Biochemist: The target is a TrkA-C domain-containing protein from Thermoanaerobacterium.

Target sequence: MANVDESDDVAKILFEMPVAVGSFVDGKKLKDIEWPHSCLVVGIKRGGKEIIPKGNTKILAGDYIVLLGNEKDVVDIKNNIRKMTEI

Starting nanobody, numbered sequentially: QVQLVETGGGLVQPGGSLKLSCAASGSTSNIILMGWYRQAPGKQRELVATMVLERPFYSEDSVKGRFTISRDNAKNTVYLQMNSLKPEDTAVYYCNADKNPVLDEEYWGQGTQVTVSS

Structure prediction before any mutation:
Amino acid sequence: MANVDESDDVAKILFEMPVAVGSFVDGKKLKDIEWPHSCLVVGIKRGGKEIIPKGNTKILAGDYIVLLGNEKDVVDIKNNIRKMTEI
Amino acid sequence: QVQLVETGGGLVQPGGSLKLSCAASGSTSNIILMGWYRQAPGKQRELVATMVLERPFYSEDSVKGRFTISRDNAKNTVYLQMNSLKPEDTAVYYCNADKNPVLDEEYWGQGTQVTVSS
């Protein structure tokens, strides 16, 4: 279960991470990727459009993955996501 | 389990307004994504507008400036204010809630009919 669910004391923020050509996630379905438990994938931006994610949605190079996480965790989340989205 | 119940549909003339409501009940504490879809006769269901937490996230180009999504977290209710209605907005409008999009933990209402006609 993601740690971003309900917390009265913790600010939640949305942020975006770009997907590089040839990265680990390029061409993979969202459900086939091991996402950090501290965040939720809530959107994909592709070619100026927003895509509502489903498990079967494929990530493509050039996408921006939209993530929700607690403000206190964002640095750690970004570091873990970069391992998958960069070469 | 989450149950979603849409209300507010009806028959309206072009240029008119309607406000749709979607009340969520059951295990609602971690519903992050909520939104509205619509399906016209003979067409595929299409996304209309979504909200992440209390922030509007997406609106279809054809409804931008006319439709406004909003949420009352105290009531676990999402709304769709529909103004300047056109005949092409005629459809069944469905509420959708998603606890974790990656795992397909989504829920759907039964739908409410909106008809825009002279």

Structural biologist: All structures and outcomes here are computed, not measured, with each effect judged by comparing predicted interfaces.

Biochemist: The first candidate is I32V, in the binder's CDR1, where isoleucine rests against target L40. What happens?

Structural biologist: Predicted affinity rises, and this becomes the baseline. Valine still meets L40, so the contacts don't explain the gain. A smaller hydrophobic side chain may simply fit that strand more comfortably.

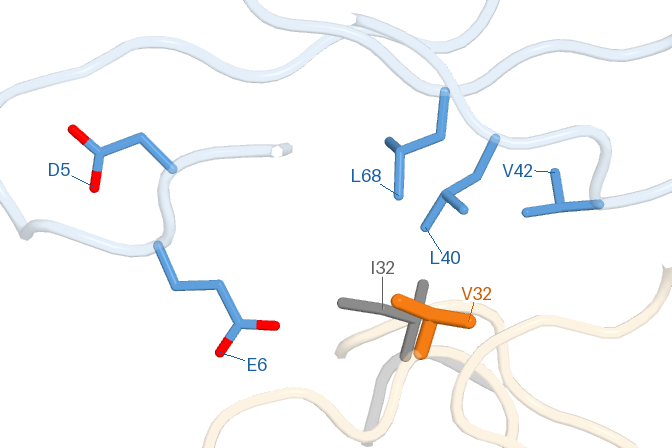
I32V near target L40, V42 and L68, with the old side chain gray, the new one orange and target residues blue. Here and below, any dashes link polar atoms that lie close in one sampled model; some don't hold up in repeat predictions, and the text doesn't count them.

Biochemist: What about P101A in CDR3? The proline lies against target P53 and makes a backbone-to-backbone hydrogen bond with target G55.

Structural biologist: By the model, it is far less likely to bind, so proline stays. Alanine keeps both interactions, but binder N100 loses target L40. I infer that proline's ring holds the loop in a useful shape.

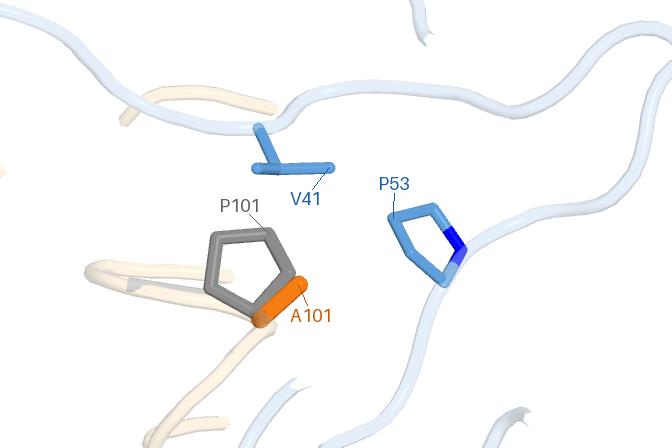
P101A with target V41 and P53.

Biochemist: Next is L33S in CDR1, where leucine only grazes target V42 and I52.

Structural biologist: Predicted affinity falls, and we keep leucine. Serine makes no lasting contact with the target, though binder V102 gains a backbone hydrogen bond to target G55. Even light hydrophobic cover over V42 and I52 may be useful.

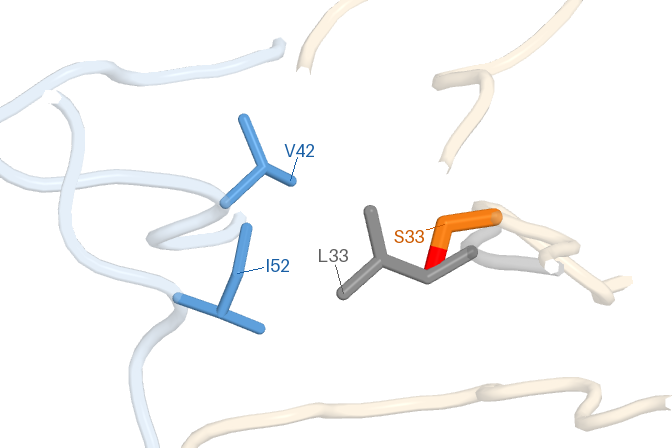
L33S beside target V42 and I52.

Biochemist: And N30T + L33A? Binder N30 has no consistent partner on the target, while L33 has those same light contacts.

Structural biologist: This pair is less likely to bind in the model, leaving the baseline unchanged. Neither new residue engages the target, and the V102 bond to target G55 appears again. I can't separate the swaps, but the result fits a preference for leucine's reach at 33.

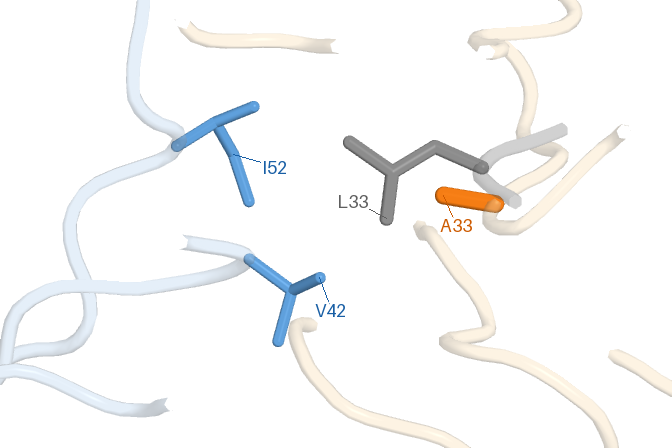
L33A beside target V42 and I52.

Biochemist: In CDR2 we have L53F + F57K. Binder L53 touches target K12 and L68, and F57 lies across target G43, E50, I52 and V66.

Structural biologist: Predicted affinity goes up, and both swaps enter the baseline. F53 adds target L14 to its partners, while K57 rests against target E50 and hydrogen-bonds to its backbone. Binder V32 gains target V42, and binder R55 meets target L14 but sits near the like charge of K45. Framework L47 loses target I52. The ring plausibly covers more hydrophobic surface, and lysine may suit its acidic neighbor, but this candidate can't divide the credit.

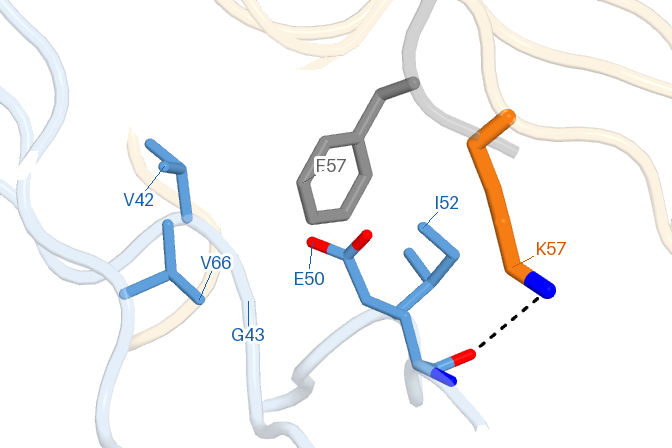
F57K with target V42, G43, E50, I52 and V66.

Biochemist: What does R55N do? That CDR2 arginine touches target L14, sits near target K45 and forms a salt bridge with target E50.

Structural biologist: It lowers predicted affinity, so arginine remains. Asparagine keeps L14 but loses the bridge, and binder K57 trades its backbone bond to E50 for a salt bridge. Arginine's pairing with E50 seems to outweigh any repulsion from K45.

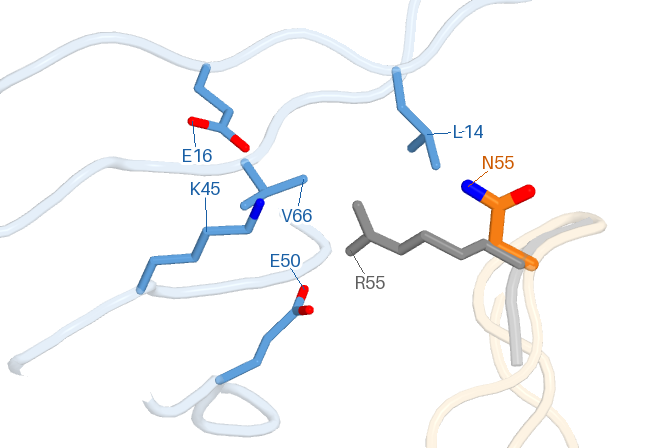
R55N among target L14, E16, K45, E50 and V66.

Biochemist: Then comes D104G in CDR3, where aspartate hydrogen-bonds to the backbone of target G55.

Structural biologist: Predicted affinity is about level, and the baseline stands. Glycine has no lasting target contact. The backbone bond to G55 passes from binder P101 to V102, which loses target W35. The aspartate's bond looks dispensable, perhaps because the loop can adjust.

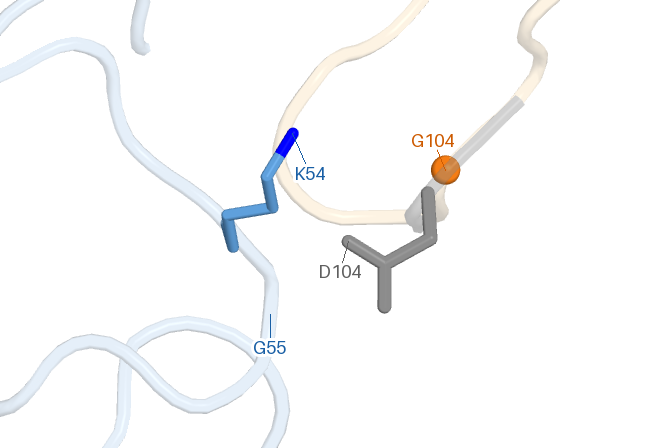
D104G near target K54 and G55.

Biochemist: How about F53L, restoring leucine while K57 stays? The ring touches target K12, L14 and L68.

Structural biologist: The model finds that less likely to bind, so we retain phenylalanine. Leucine keeps those partners and adds target I13, while binder L33 and V52 gain target V42 and L14, respectively. The added contacts don't explain a decline, but this comparison does isolate a benefit from F53. Its broad, flat face may fit the patch better.

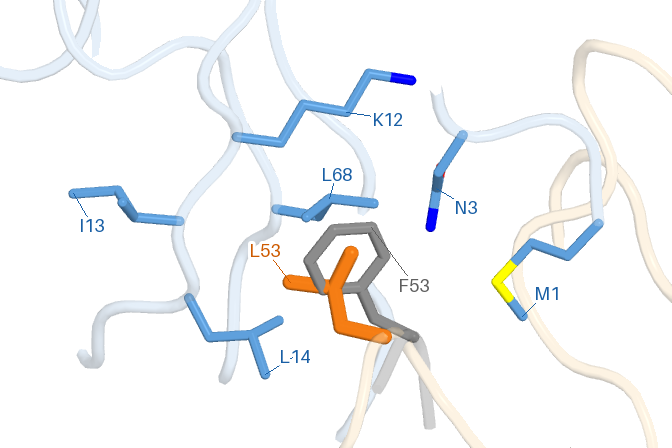
F53L with target K12, I13, L14 and L68.

Biochemist: And F53V, replacing the same ring on target K12, L14 and L68?

Structural biologist: Predicted affinity drops, and F53 stays. Valine reaches only L68. Together with the leucine result, this suggests that the site favors a large aromatic surface over smaller aliphatic ones.

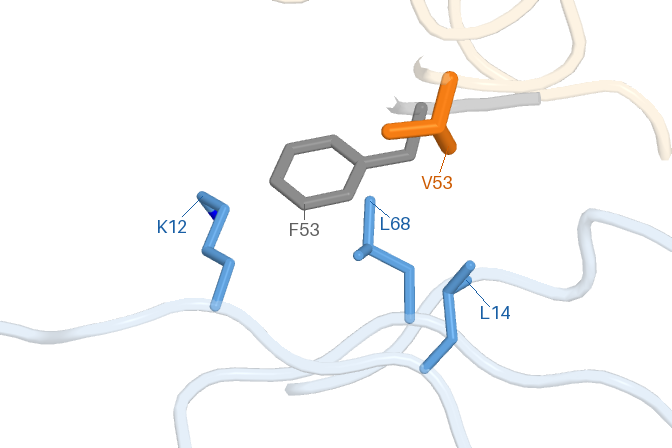
F53V near target K12, L14 and L68.

Biochemist: R55Y puts an aromatic in place of the arginine that touches target L14 and pairs with E50. How does it fare?

Structural biologist: Predicted affinity falls steeply, so we keep R55. Tyrosine holds L14 without the salt bridge, and K57 again exchanges its backbone bond for a bridge to E50. Binder V32 also loses target V42, and binder F53 loses L14. Both replacements remove the charge, but the ring may additionally disturb nearby packing.

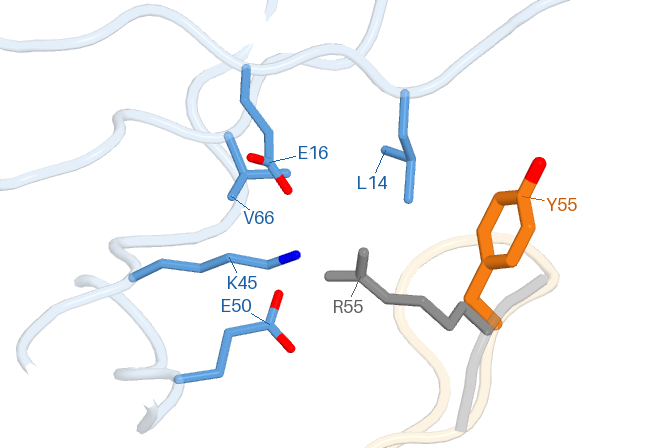
R55Y among target L14, E16, K45, E50 and V66.

Biochemist: Back in CDR1, consider V32Q. In this baseline, valine contacts target L40, V42 and L68.

Structural biologist: That candidate is less likely to bind, by the model, and valine is retained. Glutamine keeps L40 and L68 but loses V42, although binder L33 settles against target V42 and I52. A longer, polar side chain probably suits this greasy patch poorly, consistent with valine also outdoing the larger isoleucine.

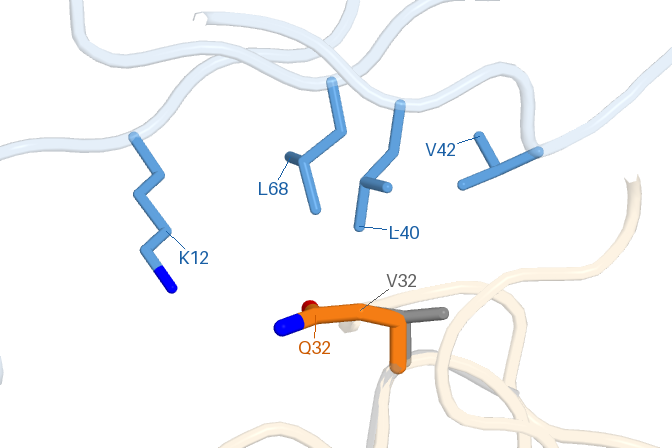
V32Q with target K12, L40, V42 and L68.

Biochemist: What of P101I, at the proline that meets target P53 and bonds to the G55 backbone?

Structural biologist: There is a large fall in predicted affinity, so P101 stays. Isoleucine keeps those interactions and adds target V42 and K54, while binder L33 gains V42 and I52. However, binder V32 loses target L40 and L68, and N100 again loses L40. Since smaller and larger replacements both cost so much, proline's backbone constraint is the likely asset.

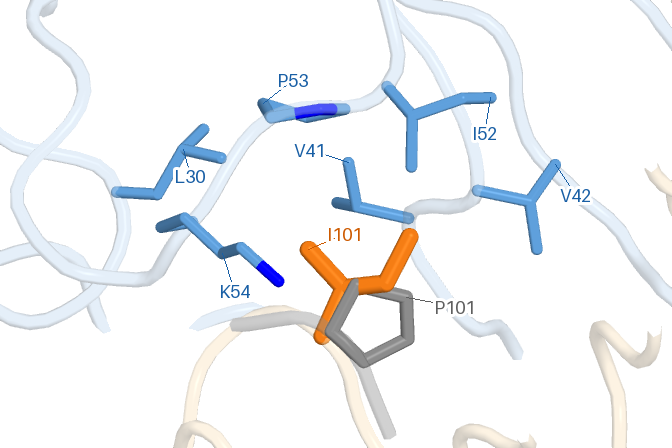
P101I near target V42, I52, P53 and K54.

Biochemist: Now K99R + D104T, both in CDR3. Binder K99 just brushes target L40, and D104 bonds to the target's G55 backbone.

Structural biologist: The model sees essentially no change, and neither swap is adopted. Arginine brushes L40 too, threonine preserves the hydrogen bond, and binder V32 loses L40. As with glycine, position 104 seems not to need a negative charge.

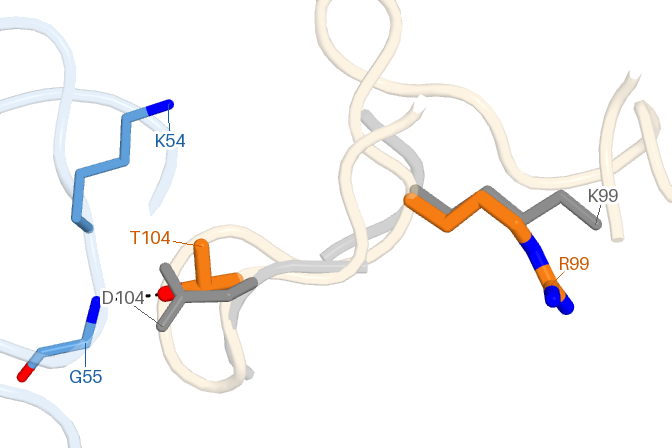
K99R + D104T with target K54 and G55.

Biochemist: And K57H + V102Y? Binder K57 lies along target E50 and bonds to its backbone, while V102 in CDR3 nestles against target L30, W35 and V41.

Structural biologist: This is much less likely to bind in the model, so the baseline holds. H57 hydrogen-bonds to target E50 and the V42 backbone, and touches V66. Y102 keeps valine's partners, adds target L40 and bonds to the V41 backbone. But the nanobody sits differently, gaining contacts with target I52, E50 and N56 while V32 loses target V42 and L68, and F53 loses L14. That lost packing may be the cost, though I can't assign it to either swap.

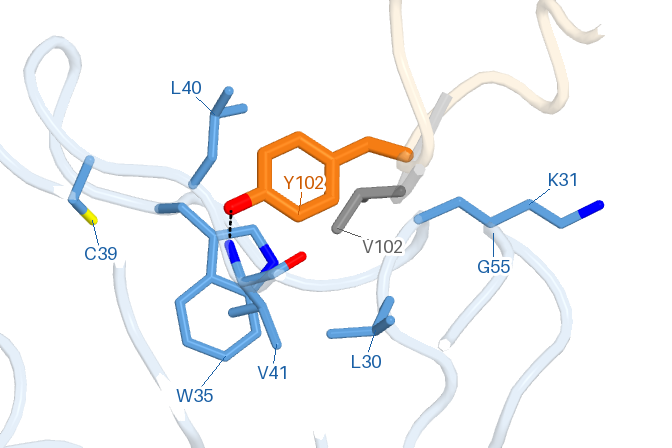
V102Y near target L30, W35, L40 and V41.

Biochemist: What about D98E? That CDR3 aspartate has no regular contact with the target.

Structural biologist: Predicted affinity hardly moves, and the swap isn't kept. Glutamate reaches target K54 to form a salt bridge, and binder L33 gains target V42 and I52. The cost of stripping water from the charges may offset their attraction.

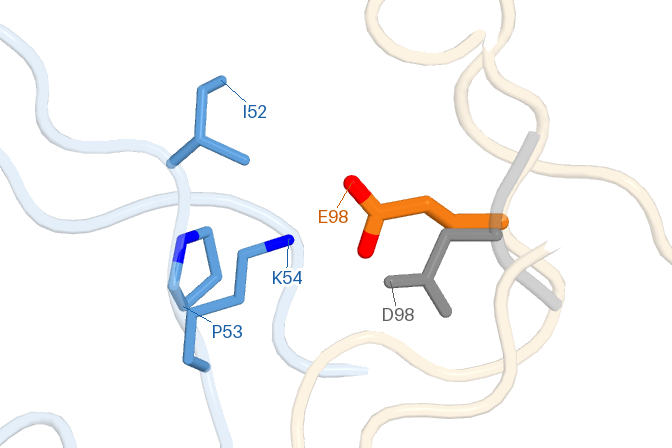
D98E with target I52, P53 and K54.

Biochemist: And D98N, at that same unengaged aspartate?

Structural biologist: By the model, it is more likely to bind, and N98 joins the baseline. Asparagine doesn't engage the target either, so the contacts offer no explanation. Removing the charge, which glutamate retains, might help the loop settle.

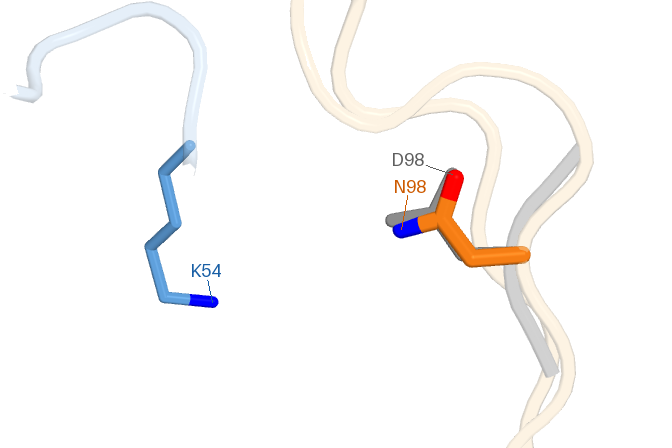
D98N near target K54.

Biochemist: What happens with V102W? The valine now touches target L30, K31, W35 and V41.

Structural biologist: Predicted affinity drops sharply, so valine stays. Tryptophan keeps all but K31, while binder R55 loses its salt bridge to target E50 and D104 its bond to target G55. I suspect the bulky ring disturbs how the binder sits, which would also fit the candidate containing tyrosine here.

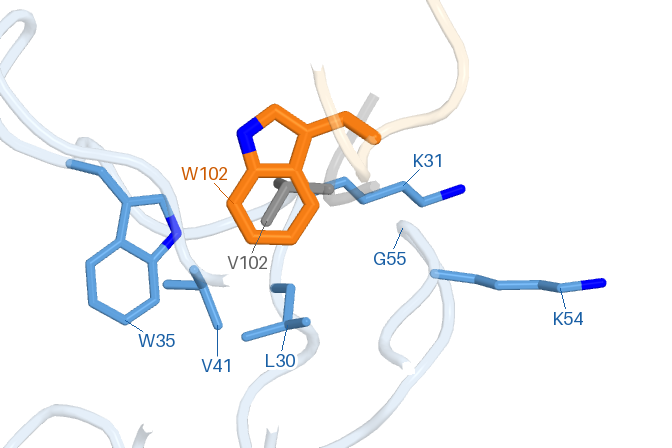
V102W with target L30, K31, W35 and V41.

Biochemist: Which design is best overall?

Structural biologist: The one carrying I32V + L53F + F57K + D98N. It has a confidently predicted interface and, by the model, is far more likely to bind than the starting nanobody.

Its sequence: QVQLVETGGGLVQPGGSLKLSCAASGSTSNIVLMGWYRQAPGKQRELVATMVFERPKYSEDSVKGRFTISRDNAKNTVYLQMNSLKPEDTAVYYCNANKNPVLDEEYWGQGTQVTVSS

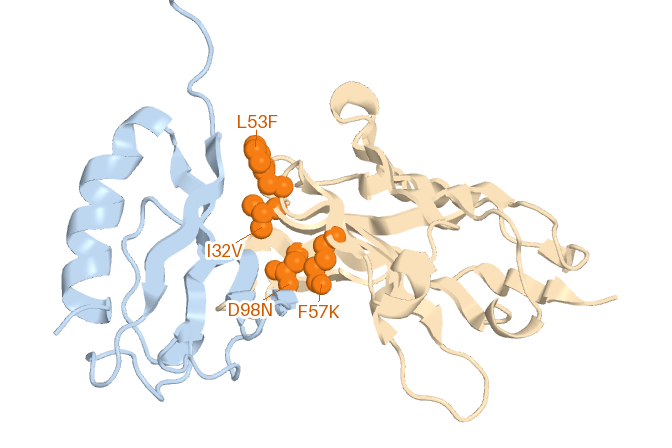
The whole final complex, with the target pale blue, the binder pale orange and side chains that differ from the start as orange spheres.

Biochemist: So what does this target want from a binder?

Structural biologist: The predictions favor hydrophobic side chains sized to each patch. That means compact valine at binder position 32 against target L40, V42 and L68, leucine beside it at 33, and phenylalanine at 53 over target K12, L14 and L68. In CDR3, they favor proline at 101 against target P53, small hydrophobic valine at 102 by target L30 and W35, and neutral asparagine at 98.

Target E50 is best served by arginine at 55, accompanied by lysine at 57, although that lysine's contribution is never isolated. Binder T50, V52 and N100 add packing, while E60 and E106 pair with target K49 and K54, but none of these is varied. Position 104 appears tolerant.

The predictions argue against replacing P101, neutralizing R55, shrinking L33 or F53, or putting a long polar residue at 32 or a bulky ring at 102. Extra contacts alone are a poor guide, since predicted affinity here seems to depend more on preserving loop shape and the fit across the whole interface.